Minibinder variants against a polymer-forming cytoskeletal protein

The target was a polymer-forming cytoskeletal protein from Cryptobacteroides, possibly a single domain of it.

Target sequence: MAKIEQAANVNLVSRISAGTYFKGEIVSPNDLRIDGKFDGSIISEGKVVIGESAEVNARIVCVNADVWGKTRGSFVVKDIMAIKSDCAVEGELKVRRLIVELGASFNGTCKMISEQEYDKAASEMVQSGEKPRAAAPQNPKKE

The site lay between target residues R96 and M112, a stretch of strands and adjoining loops. The binder was a 64-residue miniprotein.

Starting binder sequence: NVLPPKNFSKYLFMMAEKFEKELKKEYGLEDLEVKAVVVEEKDGYYHFTHHFSNGKPYTKKVPA

This is the structural model for those sequences.
């Protein structure tokens, strides 16, 4: 049984590469970059970057978010969420500051929150949404 | 007083467009492009800061 993830985590940024489909929950103290397809929940104590090729359907809790790709779901962001040129975001945002670049598309709701309100909103999102787990939090790699 | 919008994203874009036009007329910026709009709620107001291509920011606010 290979437990590579347990032994090899010495660096700070976790990445889901283009071409990977991940369904589940990620909880990390570190920054995350998503370039593949993701369904589920992301809880990060750092920055989440959703890359240009990504398709994300998720509840996301983080400190900062940069969105370059297609994203649907809910965001609770402690500080800044930037919606970059020509990307599409749909859903509910709770952020302290929202940056909308020329050509960005956003459809949904947005509530501006303080840092103090972040803790409550993040806790509520985590508690409300993630009970049935697939049998494996990470897909086994049998190849 | 602004009615609660059905879709807040439409409200944001509507206000950003309105303020862009007002700022262009008020400051003579008609030939410039808005590169980004930063929105923050502070002191009971939504603050819309428009960053024009000349590198200068201009701010409008509306009651939250």
């Amino acid at each position: 049984m290979a437990k590579i993830e347990q032994a090899a985590n010495v660096n700070l940024v976790s990445r889901i590469s283009a071409g990977t489909y991940f369904k589940g929950e990620i909880v990390s103290p570190n920054d995350l970059r998503i370039d593949g397809k993701f369904d589920g929940s992301i809880i990060s104590e750092g920055k989440v970057v959703i890359g240009e090729s990504a398709e994300v359907n998720a509840r996301i809790v983080c400190v900062n978010a940069d969105v370059w790709g297609k994203t649907r779901g809910s965001f609770v962001v402690k500080d800044i969420m930037a919606i970059k040129s020509d990307c599409a975001v749909e859903g509910e945002l709770k952020v302290r500051r929202l940056i909308v670049e020329l050509g960005a598309s956003f459809n949904g709701t947005c509530k501006m929150i303080s840092e103090q309100e972040y803790d409550k909103a993040a806790s509520e999102m985590v508690q409300s949404g993630e009970k049935p787990r697939a049998a494996a939090p990470q897909n086994p790699k049998k190849e | 007083n602004v009615l609660p919008p059905k879709n807040f994203s439409k409200y944001l874009f509507m206000m950003a467009e309105k303020f862009e036009k007002e700022l262009k007329k008020e400051y003579g910026l008609e030939d410039l492009e808005v590169k980004a709009v930063v929105v923050e709620e502070k002191d009971g107001y939504y603050h819309f800061t428009h960053h024009f291509s000349n590198g200068k920011p201009y701010t409008k606010k509306v009651p939250a």

All structures and binding effects described here were computed by a predictive model, and none was measured at the bench. Each mutant carried one binder replacement and was compared with the current lead, the best design up to that point. The first lead was the starting design, which could not be placed on the target with confidence.

1. Y46->I changed the binder's second strand, where the tyrosine had no reliable contacts. The mutant scored about level with the current lead and was set aside. Its placement remained uncertain, so little could be learned about the position.

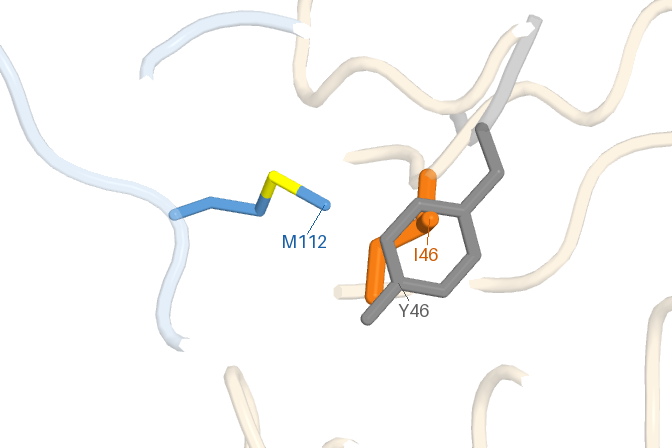
Y46->I near target M112, with the old side chain in gray, the new one in orange and target residues in blue. Each close-up shows one of several predicted models, with close polar atoms joined by dashes; some don't hold up in repeat predictions, and the text doesn't count them.

2. F13->V shrank a hydrophobic side chain in the binder's first helix, whose partners on the target were unresolved. There was no appreciable change, and F13 stayed. The valine version also lacked a dependable pose.

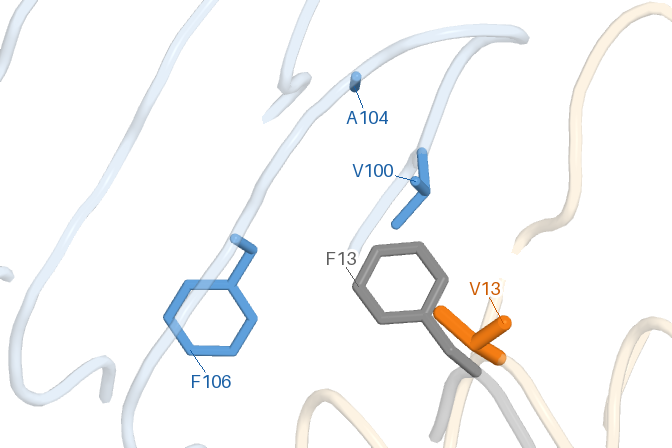
F13->V with target V100, A104 and F106.

3. V39->K put a positive charge in the binder's first strand, at a valine with no established contacts. This mutant scored below the current lead. It had no trustworthy pose to explain why, though losing a hydrophobic, strand-favoring residue may have contributed.

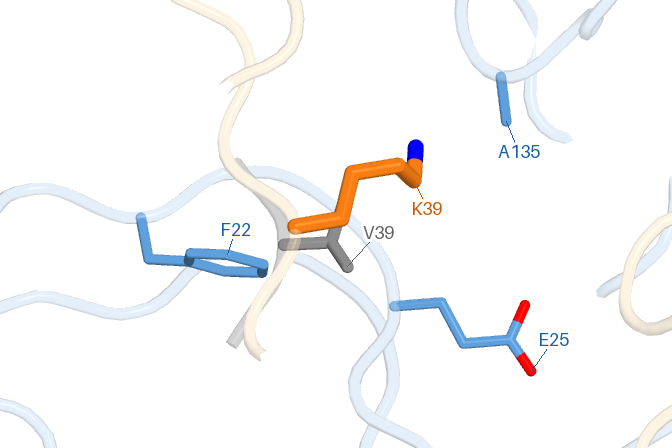
V39->K with target F22, E25 and A135, the old binder overlaid on the new pose.

4. N7->D exchanged an amide for an acid in a binder loop whose position on the target was undetermined. The two designs scored about the same, and N7 was retained. The added charge left the docking just as uncertain.

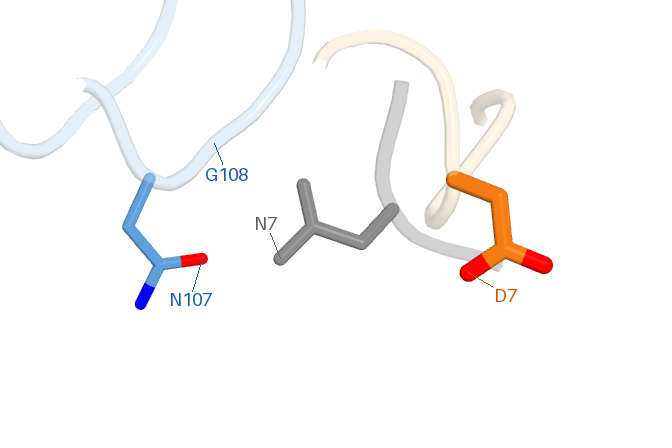
N7->D beside target N107 and G108.

5. S9->Y introduced a large ring into the first helix, replacing a serine with no assignable partner. The result scored below the current lead. With neither version confidently placed, contacts offered no explanation.

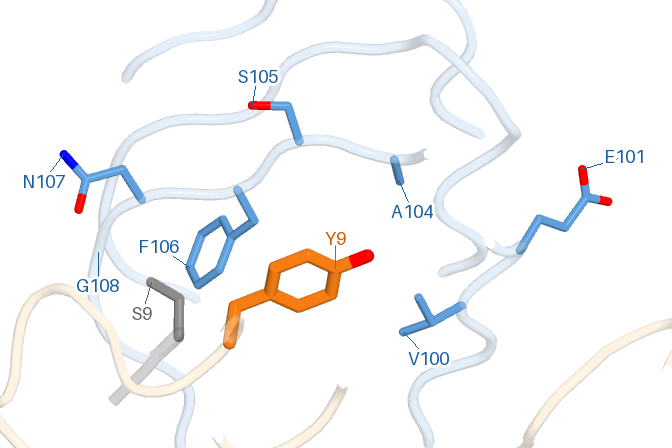
S9->Y with target V100, E101 and A104 through G108.

6. L12->F replaced a first-helix leucine, its contacts unknown, with an aromatic residue. The mutant scored far above the current lead and took its place. The binder now had a credible pose, with F12 resting against target V100. The broader ring probably covered this hydrophobic side chain well enough to settle the helix on the site.

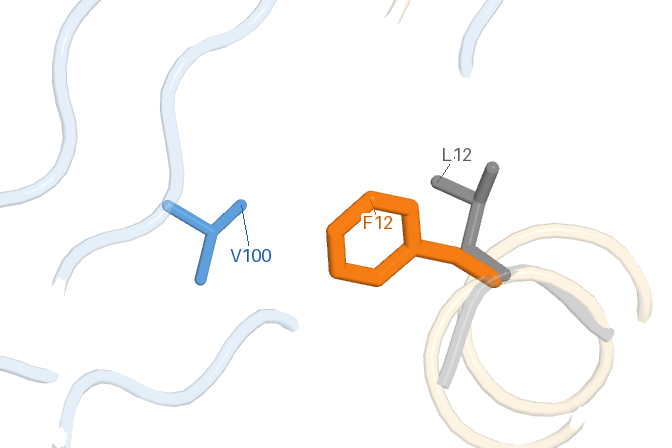
L12->F at target V100, with the old binder superimposed on the new pose.

7. V37->K altered a first-strand residue whose backbone hydrogen-bonded to that of target V100. It scored far below the current lead. K37 kept the bond, so the contacts did not account for the drop. Valine's branched, nonpolar side chain may have supported the strand or the binder's own fold.

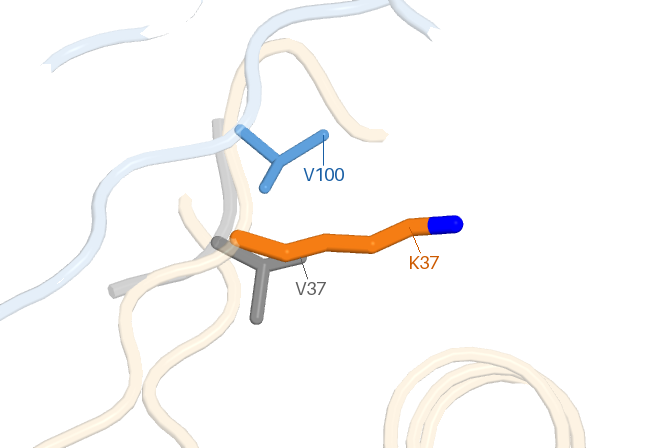
V37->K opposite target V100.

8. F12->V put a short, branched side chain where the ring had met target V100. This version scored far below the current lead, and its placement became unreliable. Valine probably reached too little of the target surface, and it is also less suited to helices.

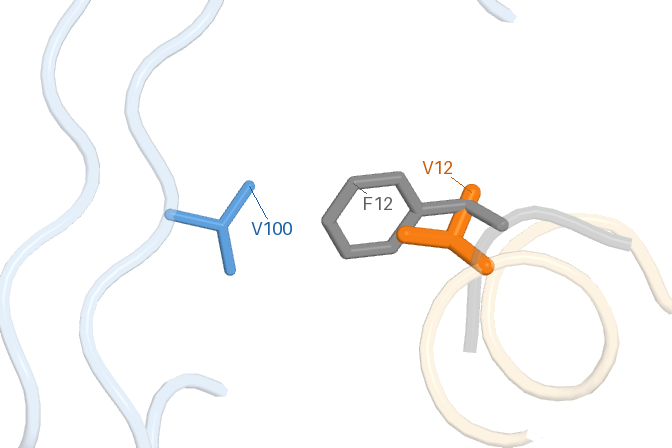
F12->V next to target V100.

9. V38->I added one carbon to a first-strand side chain lying against target R97 and I99. Isoleucine scored below valine. It touched the same two residues, hinting that the extra bulk fitted less comfortably without reaching anything new.

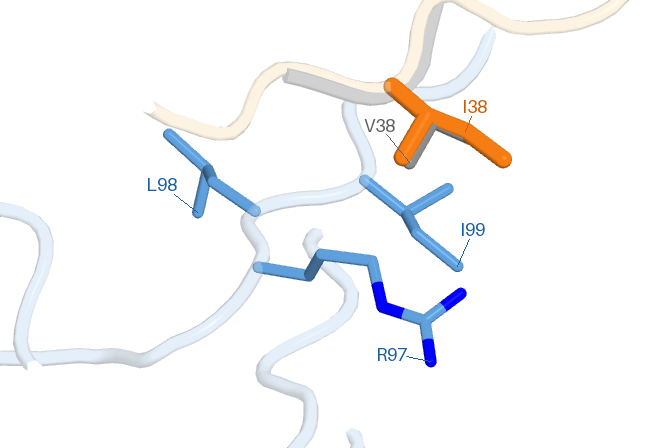
V38->I with target R97, L98 and I99.

10. Y46->W enlarged the second-strand ring, which in the current lead leaned on target M112. The mutant scored far below that lead. W46 only grazed M112, although binder S9 gained a hydrogen bond to the backbone of target F106. The larger ring apparently could not reproduce the tyrosine's fit against the methionine.

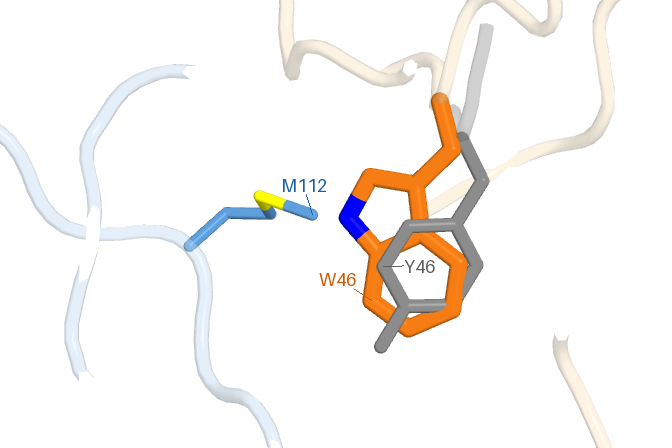
Y46->W beside target M112.

11. V38->Y brought an aromatic ring to the position contacting target R97 and I99. It scored far below the current lead. No dependable pose remained, and together with the isoleucine result this suggested a spot with little spare room.

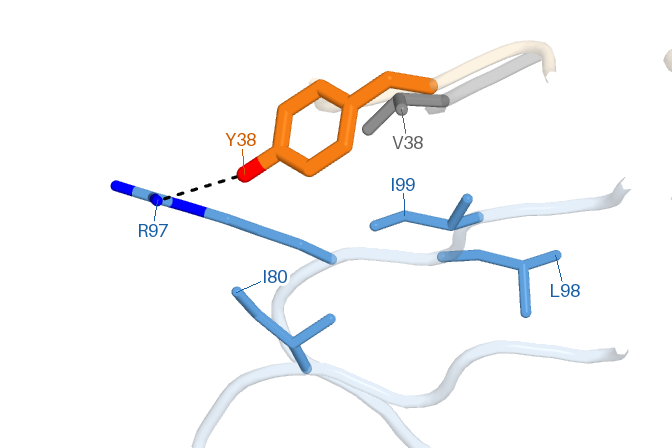
V38->Y with target I80, R97, L98 and I99.

12. A36->Y replaced a first-strand methyl group that touched target E101. The replacement scored below the current lead. Y36 reached both I99 and E101 on the target, and binder S9 bonded to the target F106 backbone, but binder E33 lost contact with target L102. The ring may have nudged the neighboring loop away.

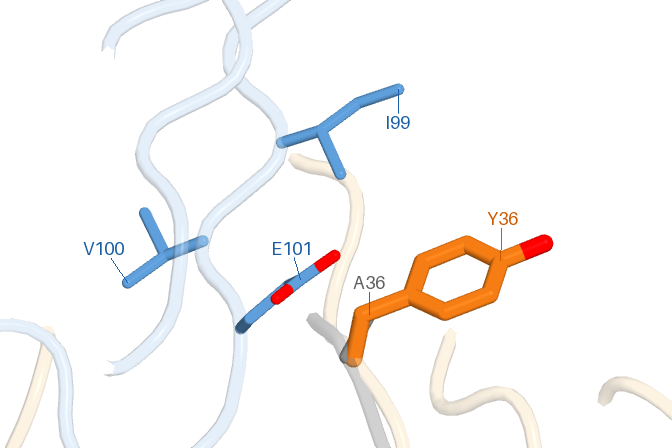
A36->Y facing target I99, V100 and E101.

13. K6->Y changed a loop residue that only brushed target G108 and T109. Tyrosine scored below lysine. Its contact was equally marginal, and the hydrogen bond from binder S9 to target F106 appeared again, leaving the decline unexplained.

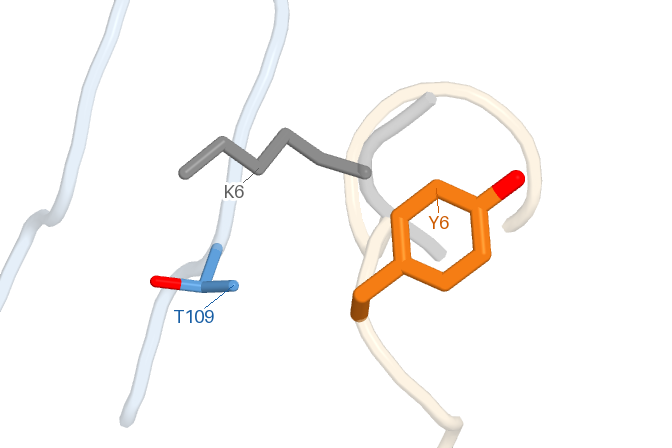
K6->Y near target T109, with the old binder aligned to the new pose.

14. F8->L removed a loop ring that lay across target T109, C110 and M112. The mutant scored far below the current lead and could no longer be placed reliably. Leucine perhaps neither preserved the ring's packing nor allowed the loop another useful arrangement.

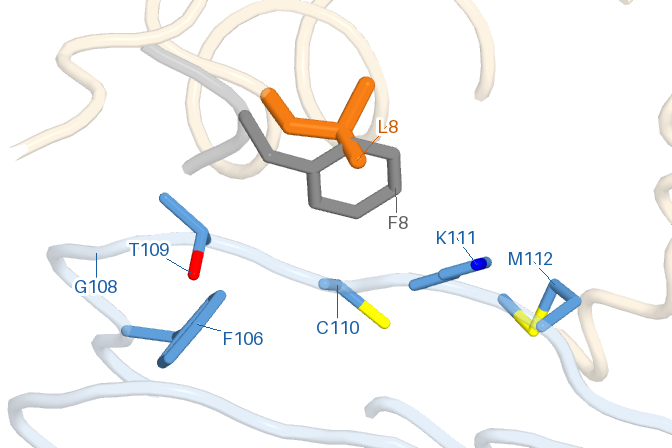
F8->L with target F106 and G108 through M112.

15. V39->L lengthened a first-strand residue that touched target M112 and shared a backbone hydrogen bond with target L98. Scoring above the current lead, this mutant was carried forward. L39 kept both interactions, while binder S9 gained its bond to the target F106 backbone and binder F8 lost contact with M112. Leucine probably filled the space by the methionine better; the S9 bond alone was an unconvincing explanation, having also appeared in poorer mutants.

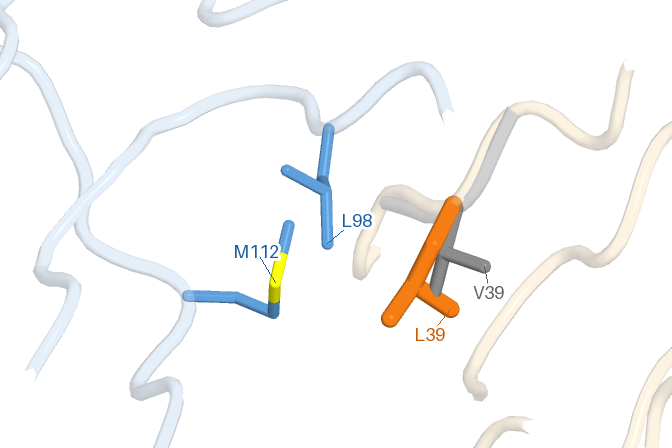
V39->L with target L98 and M112.

16. F12->L restored the original helix residue in place of the ring on target V100, now alongside binder L39. The reversion scored below the current lead. L12 still met V100, but binder S9 lost its bond to target F106. Phenylalanine seemed to seat the helix better than either aliphatic residue tried.

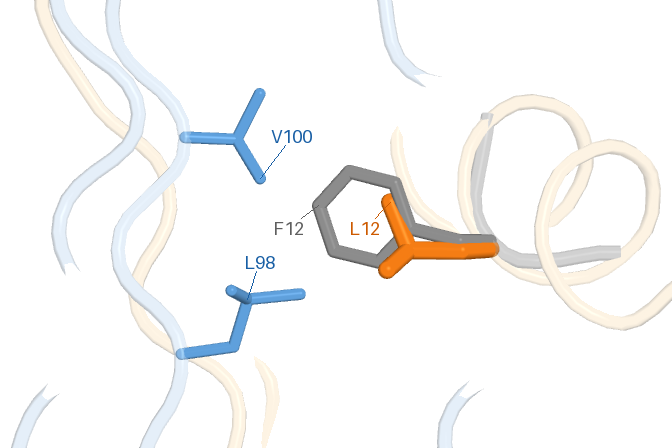
F12->L near target L98 and V100.

17. K10->E reversed the charge of a first-helix residue with no persistent target contact. The mutant scored on a par with the current lead and was not adopted. E10 likewise found no steady partner, consistent with a position outside the interface.

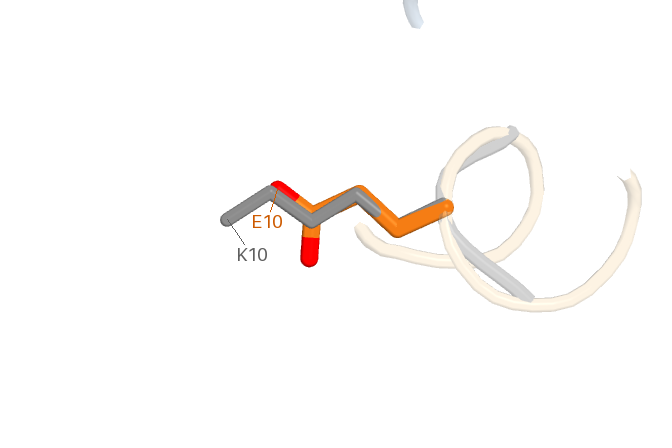
K10->E, with no target residue near enough to be drawn.

18. F8->S put a small polar residue where phenylalanine had contacted target T109 and C110 and bonded, backbone to backbone, with target G108. It scored above the current lead and succeeded it. S8 only skimmed G108 and T109. However, binder N7 gave up a hydrogen bond to target N107, settled against T109 and formed a backbone bond with C110. Serine may have let the loop pair with the target strand in a way that leucine had not, although leucine was tested before L39 was present.

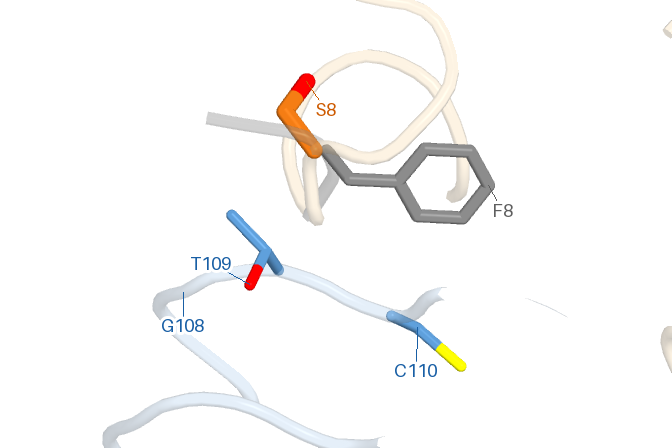
F8->S with target G108, T109 and C110.

19. V37->E placed a negative charge on the residue paired with the backbone of target V100. Glutamate scored below valine, leaving the current lead unchanged. The backbone bond survived, as it had with lysine. Since both charges fared poorly, the likelier cause was the loss of valine's shape and hydrophobicity.

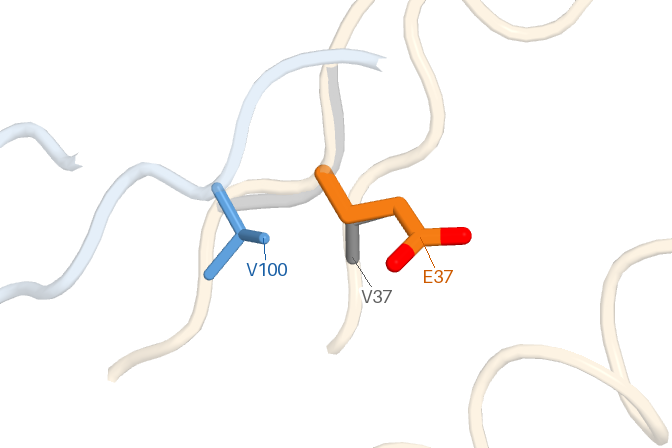
V37->E opposite target V100.

The best design overall was mutant 18, carrying F8->S + L12->F + V39->L. It scored far above the starting design and had a confidently predicted interface.

Final binder sequence: NVLPPKNSSKYFFMMAEKFEKELKKEYGLEDLEVKAVVLEEKDGYYHFTHHFSNGKPYTKKVPA

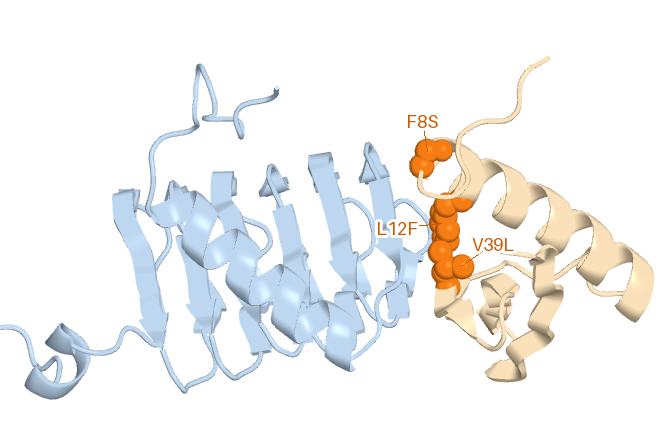
The final complex, with the target in pale blue, the binder in pale orange and side chains that differ from the start as orange spheres.

For this target, the predictions favored a binder strand paired along a target strand, with backbone hydrogen bonds from binder K35, V37 and L39 to target L102, V100 and L98, respectively. Compact nonpolar side chains suited the middle of that binder strand: A36 against target E101, V37 beside it, and V38 against target R97 and I99. Leucine was preferred at binder position 39, where it joined E41 and Y46 around target M112. Binder E40 formed a salt bridge with target R97, and binder E33 touched target L102, though neither was varied.

On the binder helix, the predictions favored phenylalanine at position 12 over target V100, with the neighboring F13 covering target V100 and F106. Binder S9 hydrogen-bonded to the backbone of target F106 and G108. In the preceding loop, a small serine at position 8 went with backbone pairing between binder N7 and target C110.

The binder changes that the predictions disfavored were a charge at position 37, added bulk at 36 or 38, smaller aliphatic residues at 12, tryptophan at 46, leucine at 8 and tyrosine at 6. Tyrosine at 9 and lysine at 39 also scored poorly, though only in a design without a reliable pose. Overall, modelled binding appeared to depend on backbone pairing supported by closely fitted hydrophobic side chains, and an extra contact alone did not ensure a better design.